Q: The target is a DUF2383 domain-containing protein from Rhodospirillales.

Target sequence: MEKDQIVDTLNDLIRIVEDSHEGYRQAAETAEDEDLKALFNDLAAQRGAIVREIQRLVAEQGGAPDMGGTMMGGAHRFFLELKSAVMGHDRAAIIAEVERGETECLRRYDEAMAKELPLPITAVIAQHLDRIRVDRDRMAALRGVVA

Starting minibinder sequence: SKIPRSTLRKYALVLLKKLKKERGKDTPSIDKLIRQVKRGDYSSEDYIIVIRILGKMLGLPENPDDLMEYIKKEAEQ

Structure prediction before any mutation:
Amino acid sequence: MEKDQIVDTLNDLIRIVEDSHEGYRQAAETAEDEDLKALFNDLAAQRGAIVREIQRLVAEQGGAPDMGGTMMGGAHRFFLELKSAVMGHDRAAIIAEVERGETECLRRYDEAMAKELPLPITAVIAQHLDRIRVDRDRMAALRGVVA
Amino acid sequence: SKIPRSTLRKYALVLLKKLKKERGKDTPSIDKLIRQVKRGDYSSEDYIIVIRILGKMLGLPENPDDLMEYIKKEAEQ
């Protein structure tokens, strides 16, 4: 792949993860339930770290890292659904929306993995996928318990 | 003093196979990494980066000497 195509792929991932980062940060501010607030703060921190890792990779490729999640006008719908669920104070609905958003994030990462990326970048993306999958599985387990 | 590039490639594959076994089915990102390592020829530096990332995913020691010793023993099986 050319450097421009690598940069575009990584910037697309930045936008998806930044939407998740902002969504969790806003949900944590709104949530009244202390264990959900703590969970959303933890997820926001992890997603912020992922954004910074990808921004570093873009810079290493000689590209300009995307610095905002809404810069391309393609806001991921995950944030809107999560905030709405939090305002409804329905714990099961909140967990379902988080799980749905993480599944979409994983799907977008799978699209990036289908491209011919340099090996070290592919390894970083695989590490992100592994982490996000663990988070989604945590949500599925919580959904089963909360019933 | 330095581990040969071909040995580092082998070590990366050992860890990838171990990770795939531990994560089970539905591991397309790990499968992609395995195919990429098998298909290509990368620098020692690239393999070391990959080995460090895989070691973290597997919960292995971060100390480089301990990590390489672990992988060496694993490769001998």

A: All structures here are computed models of target and binder, and the binding outcomes are predicted from them, not measured.

Q: The first step is Arg23Lys. In the binder's first helix, Arg23 forms a salt bridge with target Asp130. Is the mutation a predicted upgrade?

A: No, a large downgrade. The binder no longer has a reliable placement on the target. Lysine keeps the positive charge, so the bridge probably depends on arginine's longer reach or its broad guanidinium group.

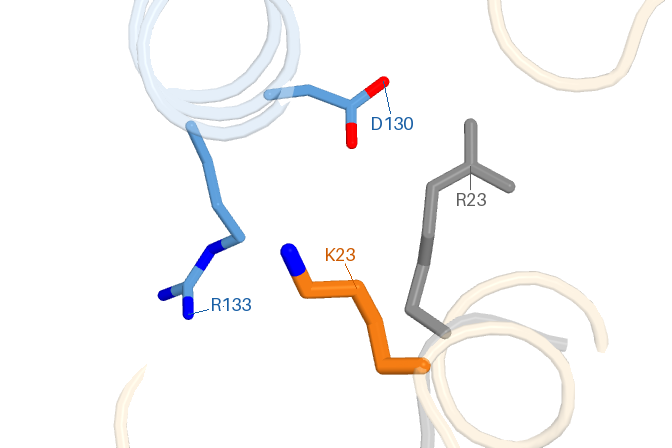
Arg23Lys on the earlier pose near target Asp130 and Arg133, with the old side chain gray, the new one orange and target residues blue. Only one of the repeated predictions is pictured each time, with dashes for its possible hydrogen bonds; the description keeps to bonds found in a majority of the models.

Q: Val50, in the binder's third helix, rests against target Leu119 and Ala123. True or false: Val50Ile is predicted to outperform the parent sequence, meaning the best design so far.

A: False, it is expected to underperform badly, and no convincing complex emerges. Isoleucine adds just one carbon, which suggests there is little spare room here.

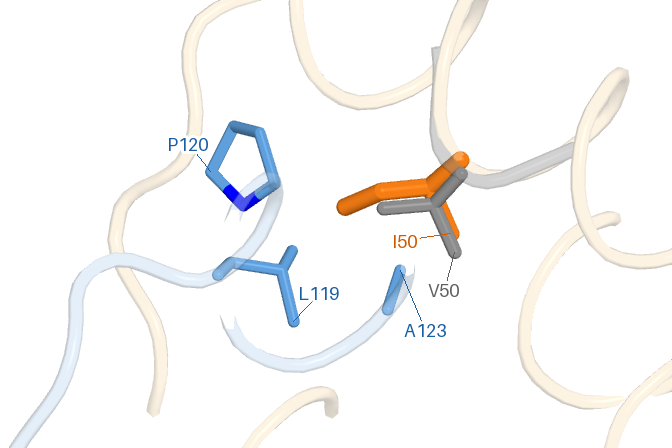
Val50Ile overlaid on the earlier pose, with target Leu119, Pro120 and Ala123.

Q: Asp46Leu+Ile53Phe alters the same helix, where Asp46 touches target Pro120 and Ile53 meets target Ala123, Val124 and Gln127. Should I expect this to leave binding intact, or change it?

A: Change it, much for the worse, in the prediction. The binder's position becomes uncertain, and this step alone cannot show which mutation is responsible.

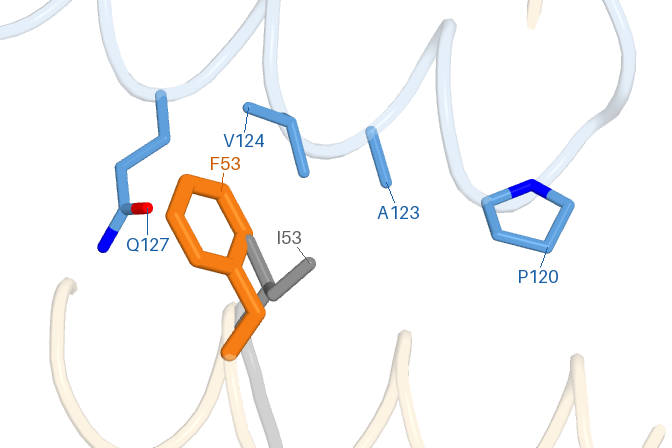
Ile53Phe from the pair, set on the earlier pose beside target Pro120, Ala123, Val124 and Gln127.

Q: Does Ile53Phe alone, at that contact with target Ala123, Val124 and Gln127, favor binding or disfavor it?

A: It strongly disfavors predicted binding, and is enough by itself to leave the complex unresolved. A rigid aromatic ring may fit poorly where isoleucine lies against the target helix.

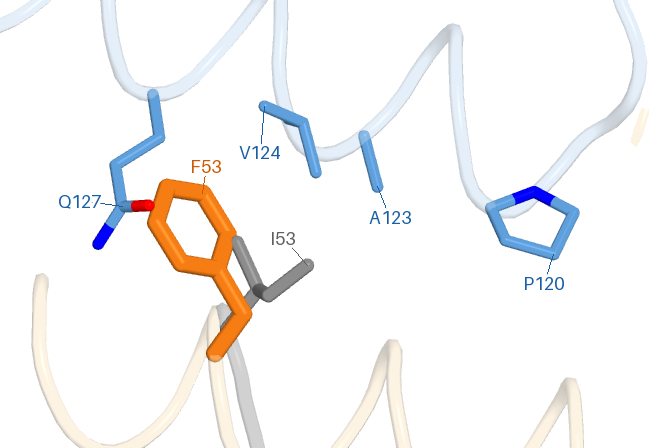
Ile53Phe alone on the earlier pose, with target Pro120, Ala123, Val124 and Gln127.

Q: Pro28, in the binder's second helix, has no consistent contact with the target. Does Pro28Lys improve complementarity at the interface?

A: No, modeled binding worsens sharply, with no dependable docking. The contacts don't explain this. Proline restricts the backbone, so it may help set up the helix.

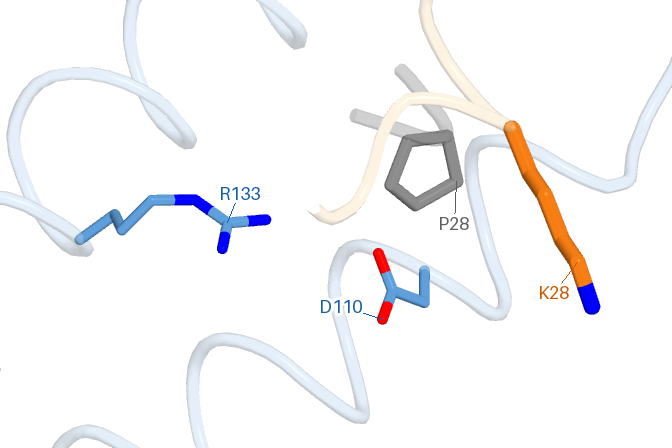
Pro28Lys placed on the earlier pose, with target Asp110 and Arg133.

Q: Gln36, also in the second helix, hydrogen-bonds to the target's Leu117 backbone and Thr122, and leans on its Leu119. Does Gln36Glu show enhanced predicted affinity over the parent sequence?

A: No, greatly diminished, and the binder finds no clear seat. Glutamate has glutamine's shape but cannot donate a hydrogen bond to a backbone carbonyl. Its negative charge may also be unwelcome near target Glu116.

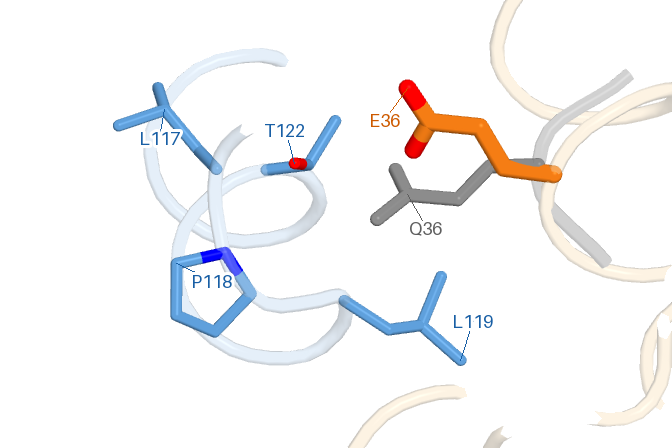
Gln36Glu on the earlier pose, beside target Leu117, Pro118, Leu119 and Thr122.

Q: Asp46Thr replaces the third-helix aspartate that sits against target Pro120. Is it an upgrade?

A: No, a large predicted downgrade, without a trustworthy bound arrangement. The proline contact offers no obvious explanation. Threonine's branching next to the backbone may suit the helix poorly, or the lost charge may matter.

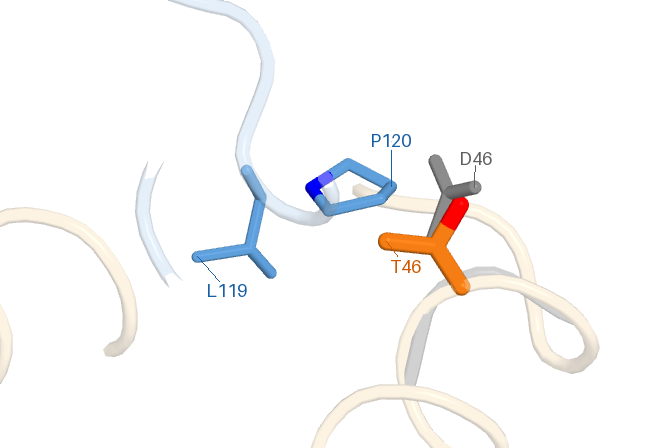
Asp46Thr superimposed on the earlier pose, with target Leu119 and Pro120.

Q: Lys32, in the binder's second helix, hydrogen-bonds to the backbone of target Met113 and Lys115, and lies against Met113. True or false: Lys32Ile would outperform the parent sequence.

A: True, it is predicted to outperform it by a wide margin, and it becomes the parent sequence. Ile32 gives up the hydrogen bonds but stays against Met113. Binder Ser29 switches from target Ala126 to Met113, and binder Val50 loses target Ala123. A compact hydrophobic group probably suits the methionine better than a flexible, charged lysine, whose hydrogen bonds compete with water.

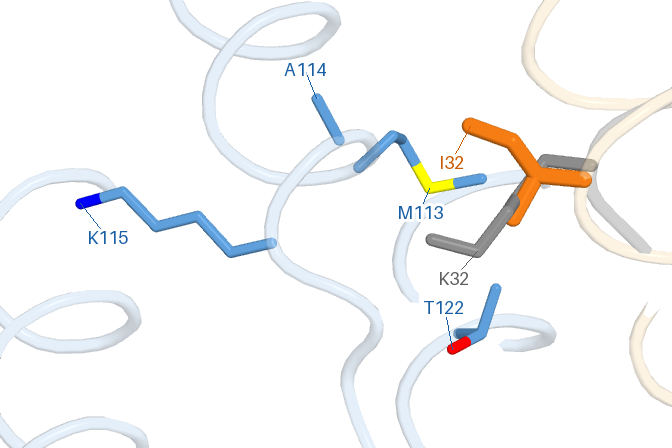
Lys32Ile with target Met113, Ala114, Lys115 and Thr122.

Q: Tyr42, in a binder loop, touches target Leu119. Should I expect Tyr42Phe to leave binding intact, or change it?

A: Expect a change, much for the worse. The binder shifts on the target, and Phe42 meets target Phe78 instead. Only a hydroxyl is removed, and it has no hydrogen bond to the target to account for the loss. This parent sequence may simply be easy to dislodge.

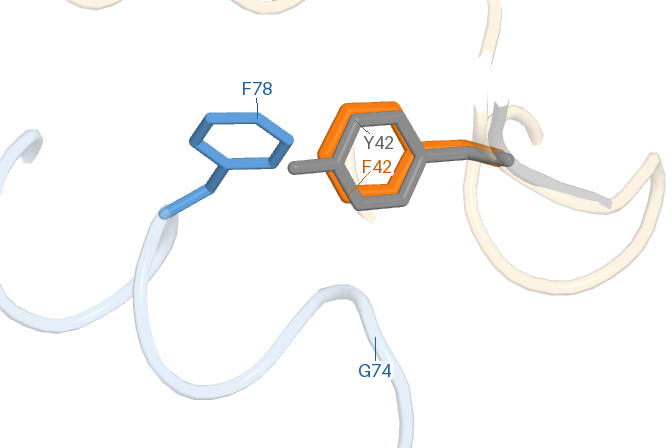
Tyr42Phe with the old binder laid onto the new pose, near target Gly74 and Phe78.

Q: Binder Val50 now contacts only target Leu119. Does Val50Tyr favor binding or disfavor it?

A: It heavily disfavors computed binding, leaving no well-defined complex. As with isoleucine, the likely trouble is extra bulk in a space that fits valine.

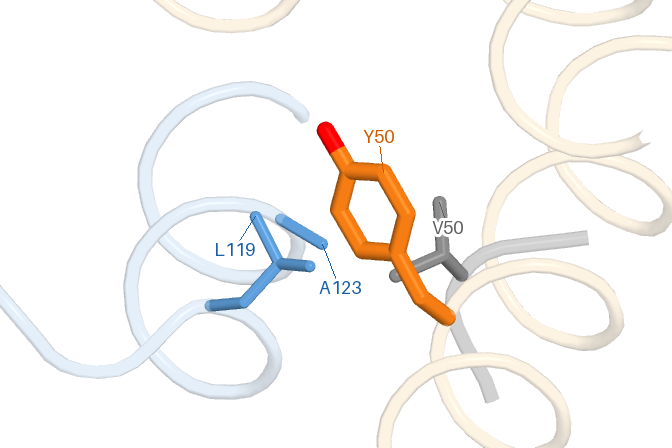
Val50Tyr with target Leu119 and Ala123.

Q: Ile32Phe puts a ring where the binder's isoleucine meets target Met113. Does it improve complementarity?

A: No, predicted binding worsens. Phe32 keeps Met113 and also reaches target Ala114, but touching more need not mean fitting better. The site seems to prefer a smaller aliphatic side chain.

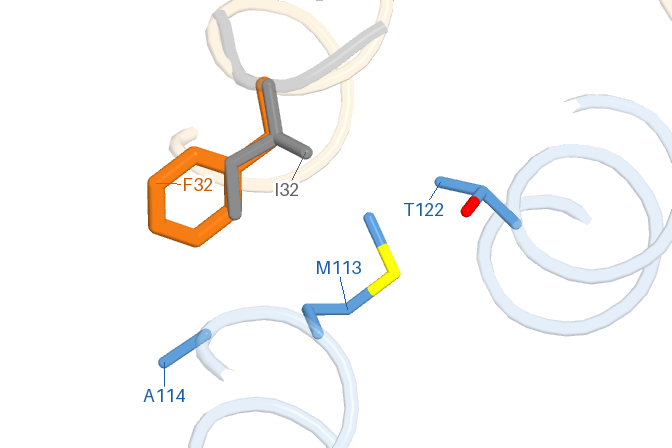
Ile32Phe beside target Met113, Ala114 and Thr122.

Q: Next is Val37Asp+Met57Arg. Val37, in the second helix, contacts target Leu119, and Met57, in the third, lies along target Gln127 and Asp130. Does this variant show enhanced affinity?

A: No, its expected affinity is far lower, and its placement is unreliable. A charge pressed against leucine is plausibly costly, but neither mutation is tested alone, so the blame stays open.

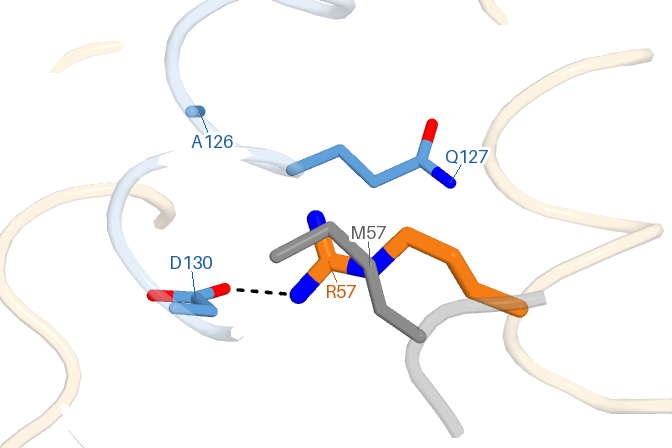
Met57Arg from the pair, with target Ala126, Gln127 and Asp130.

Q: Ser29Phe+Gln36Arg changes the second helix. Ser29 touches target Met113, while Gln36 hydrogen-bonds to the target's Leu117 backbone and Thr122 and rests against Leu119 and Thr122. Is the pair an upgrade?

A: Yes, a predicted upgrade, and both mutations join the parent sequence. Phe29 spreads across target Met113, Ala126, Leu129, Asp130 and Arg133. Arg36 leaves Leu119 but keeps the hydrogen bonds and adds a salt bridge to target Glu116. Binder Arg23 now also nestles against target Asp130, and binder Ile49 against target Pro120, while binder Leu33 and Tyr47 lose target Ala123 and Leu119, respectively.

The ring probably covers surface that serine cannot reach, and arginine offers the hydrogen-bond donors that glutamate lacks, with a suitable charge. Since they arrive together, neither can take sole credit.

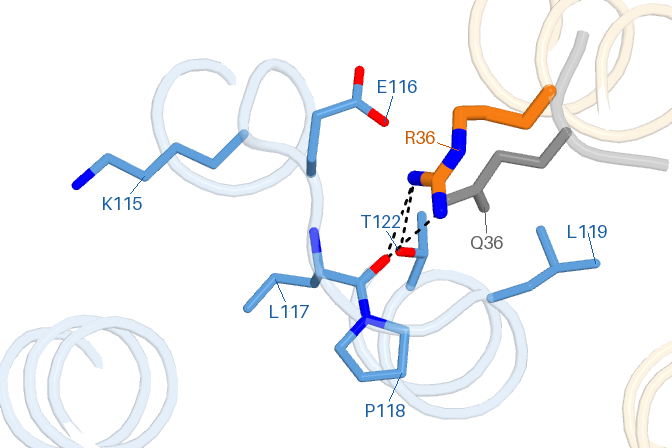
Gln36Arg from the pair, with target Lys115, Glu116, Leu117, Pro118, Leu119 and Thr122.

Q: Binder Ile53 still meets target Ala123, Val124 and Gln127. True or false: Ile53Pro would outperform the parent sequence.

A: False, it is predicted to fall far short. Pro53 keeps Ala123 and Gln127 but loses Val124, while binder Leu33 picks up target Met113. Proline lacks a backbone amide hydrogen, so it probably strains the third helix as well as covering less of the target.

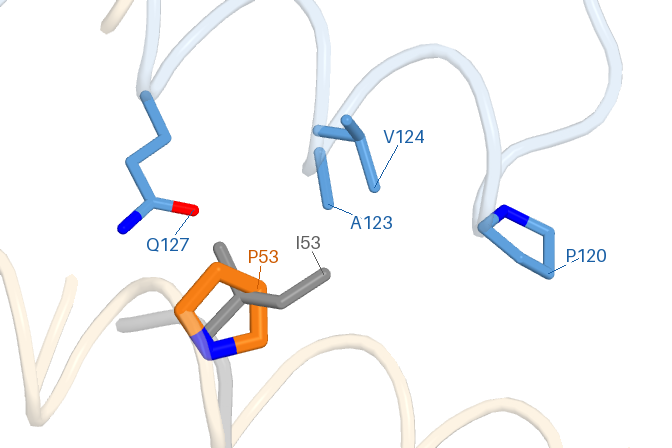
Ile53Pro with target Pro120, Ala123, Val124 and Gln127.

Q: Ile32Val trims a carbon from the binder side chain on target Met113. Should I expect binding to stay intact, or change?

A: Expect it to stay about the same, so the parent sequence keeps Ile32. Valine still reaches Met113, suggesting that a small, branched hydrophobic residue is enough.

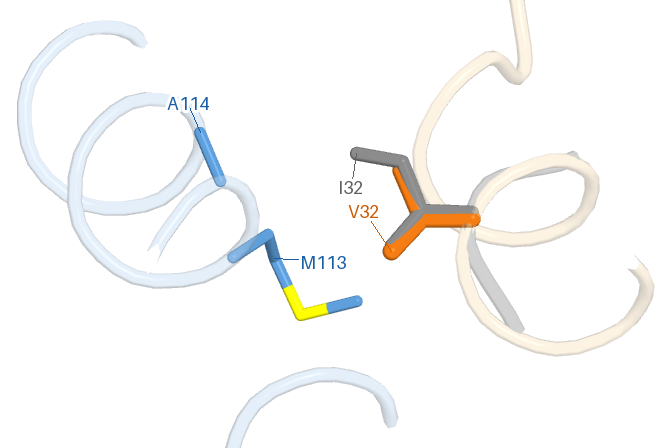
Ile32Val beside target Met113 and Ala114.

Q: In Arg5Lys+Arg39Lys, first-helix Arg5 has no lasting target contact, while second-helix Arg39 forms a salt bridge with target Glu116. Does the pair favor binding or disfavor it?

A: Neither, it seems from the prediction, and the parent sequence stays. Neither lysine holds onto the target, and binder Arg36 gains contact with target Leu119. The lost bridge may be dispensable because Arg36 also pairs with Glu116.

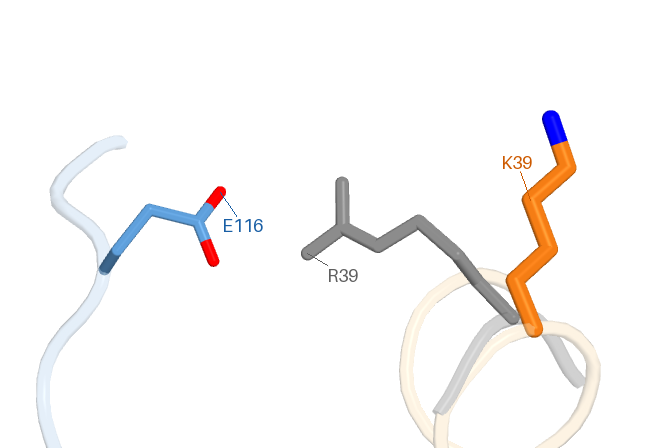
Arg39Lys from the pair, with target Glu116.

Q: Ile49Val+Ile53Trp changes the third helix, where Ile49 touches target Pro120 and Ile53 covers target Ala123, Val124 and Gln127. Does it improve complementarity?

A: No, modeled binding worsens greatly. Val49 retains Pro120. Trp53 hydrogen-bonds to the target's Ala123 backbone and contacts its Ala123, Ala126 and Gln127, but loses Val124. Binder Arg39 also loses its bridge to target Glu116. An oversized ring would fit the phenylalanine result, though Ile49Val may contribute.

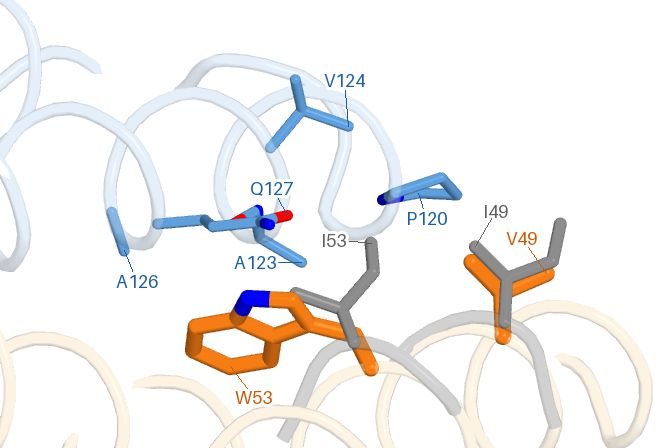
Ile49Val+Ile53Trp with target Pro120, Ala123, Val124, Ala126 and Gln127.

Q: Binder Leu33, in the second helix, rests on target Thr122, and binder Asp46 on target Pro120. Does Leu33Pro+Asp46Glu show enhanced affinity over the parent sequence?

A: No, predicted affinity is much diminished, and no credible docking appears. Proline could distort a helix that carries much of the interface. However, Asp46Thr fares badly on its own, so the glutamate is also a suspect.

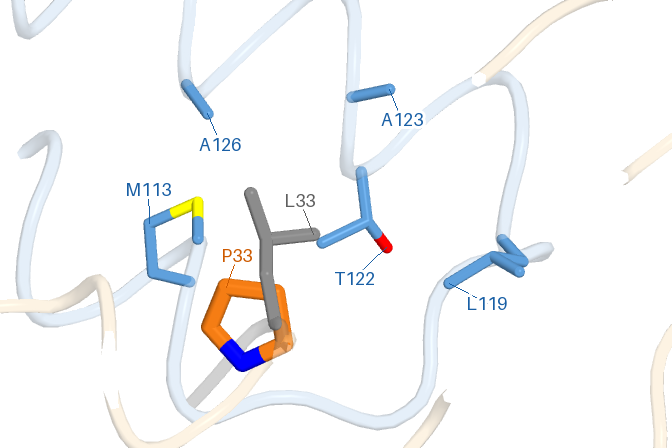
Leu33Pro on the earlier pose, with target Met113, Leu119, Thr122, Ala123 and Ala126.

Q: Tyr42Phe comes up again, now in the parent sequence carrying Phe29 and Arg36. The loop tyrosine still touches target Leu119. Is it an upgrade?

A: No, more of a predicted sidegrade, so Tyr42 stays. This time Phe42 remains on Leu119, which binder Arg36 also contacts. The same mutation is very damaging before Ser29Phe+Gln36Arg, so that pair may anchor the binder well enough to tolerate it.

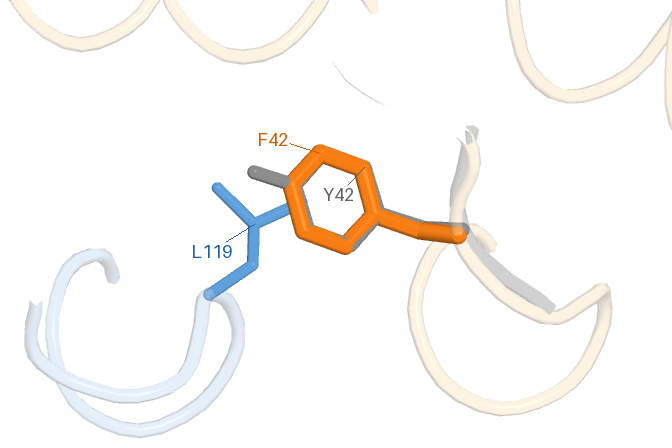
Tyr42Phe beside target Leu119.

Q: Which design comes out best overall?

A: The one carrying Ser29Phe+Lys32Ile+Gln36Arg. It is predicted to bind far better than the starting design, with a confidently modeled interface.

Its sequence: SKIPRSTLRKYALVLLKKLKKERGKDTPFIDILIRRVKRGDYSSEDYIIVIRILGKMLGLPENPDDLMEYIKKEAEQ

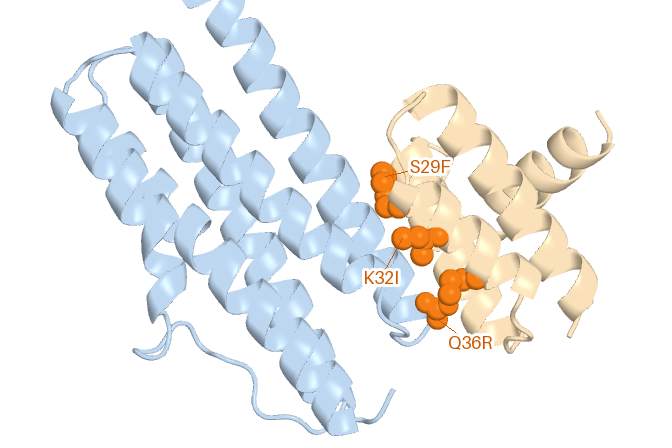
The whole final complex, with the target pale blue, the binder pale orange and the side chains from Ser29Phe+Lys32Ile+Gln36Arg as orange spheres.

Q: What does this target want from a binder?

A: The predictions favor hydrophobic cover along the target's stretch from Met113 to Arg133, with arginines meeting its acidic residues. The clearest gain is a compact aliphatic side chain, isoleucine or valine, at binder position 32 against target Met113. Binder Phe29 and Arg36 are favored as a pair, the ring spanning target Met113 and the neighboring helix, and the arginine engaging target Glu116, Thr122 and the Leu117 backbone.

They also favor keeping binder Arg23 on target Asp130, Asp46 on target Pro120, Val50 on target Leu119, and Ile53 on target Ala123, Val124 and Gln127, along with binder Pro28 despite its lack of contact. Binder Leu33, Val37, Ile49 and Met57 add packing, though their individual importance is untested. In the best design, position 39 tolerates lysine and position 42 phenylalanine.

The predictions argue against extra bulk at binder position 50, aromatic rings at 32 or 53, a negative charge at 36, and proline at helical contact sites. Even a conservative mutation can be costly, and its effect can depend on the rest of the binder.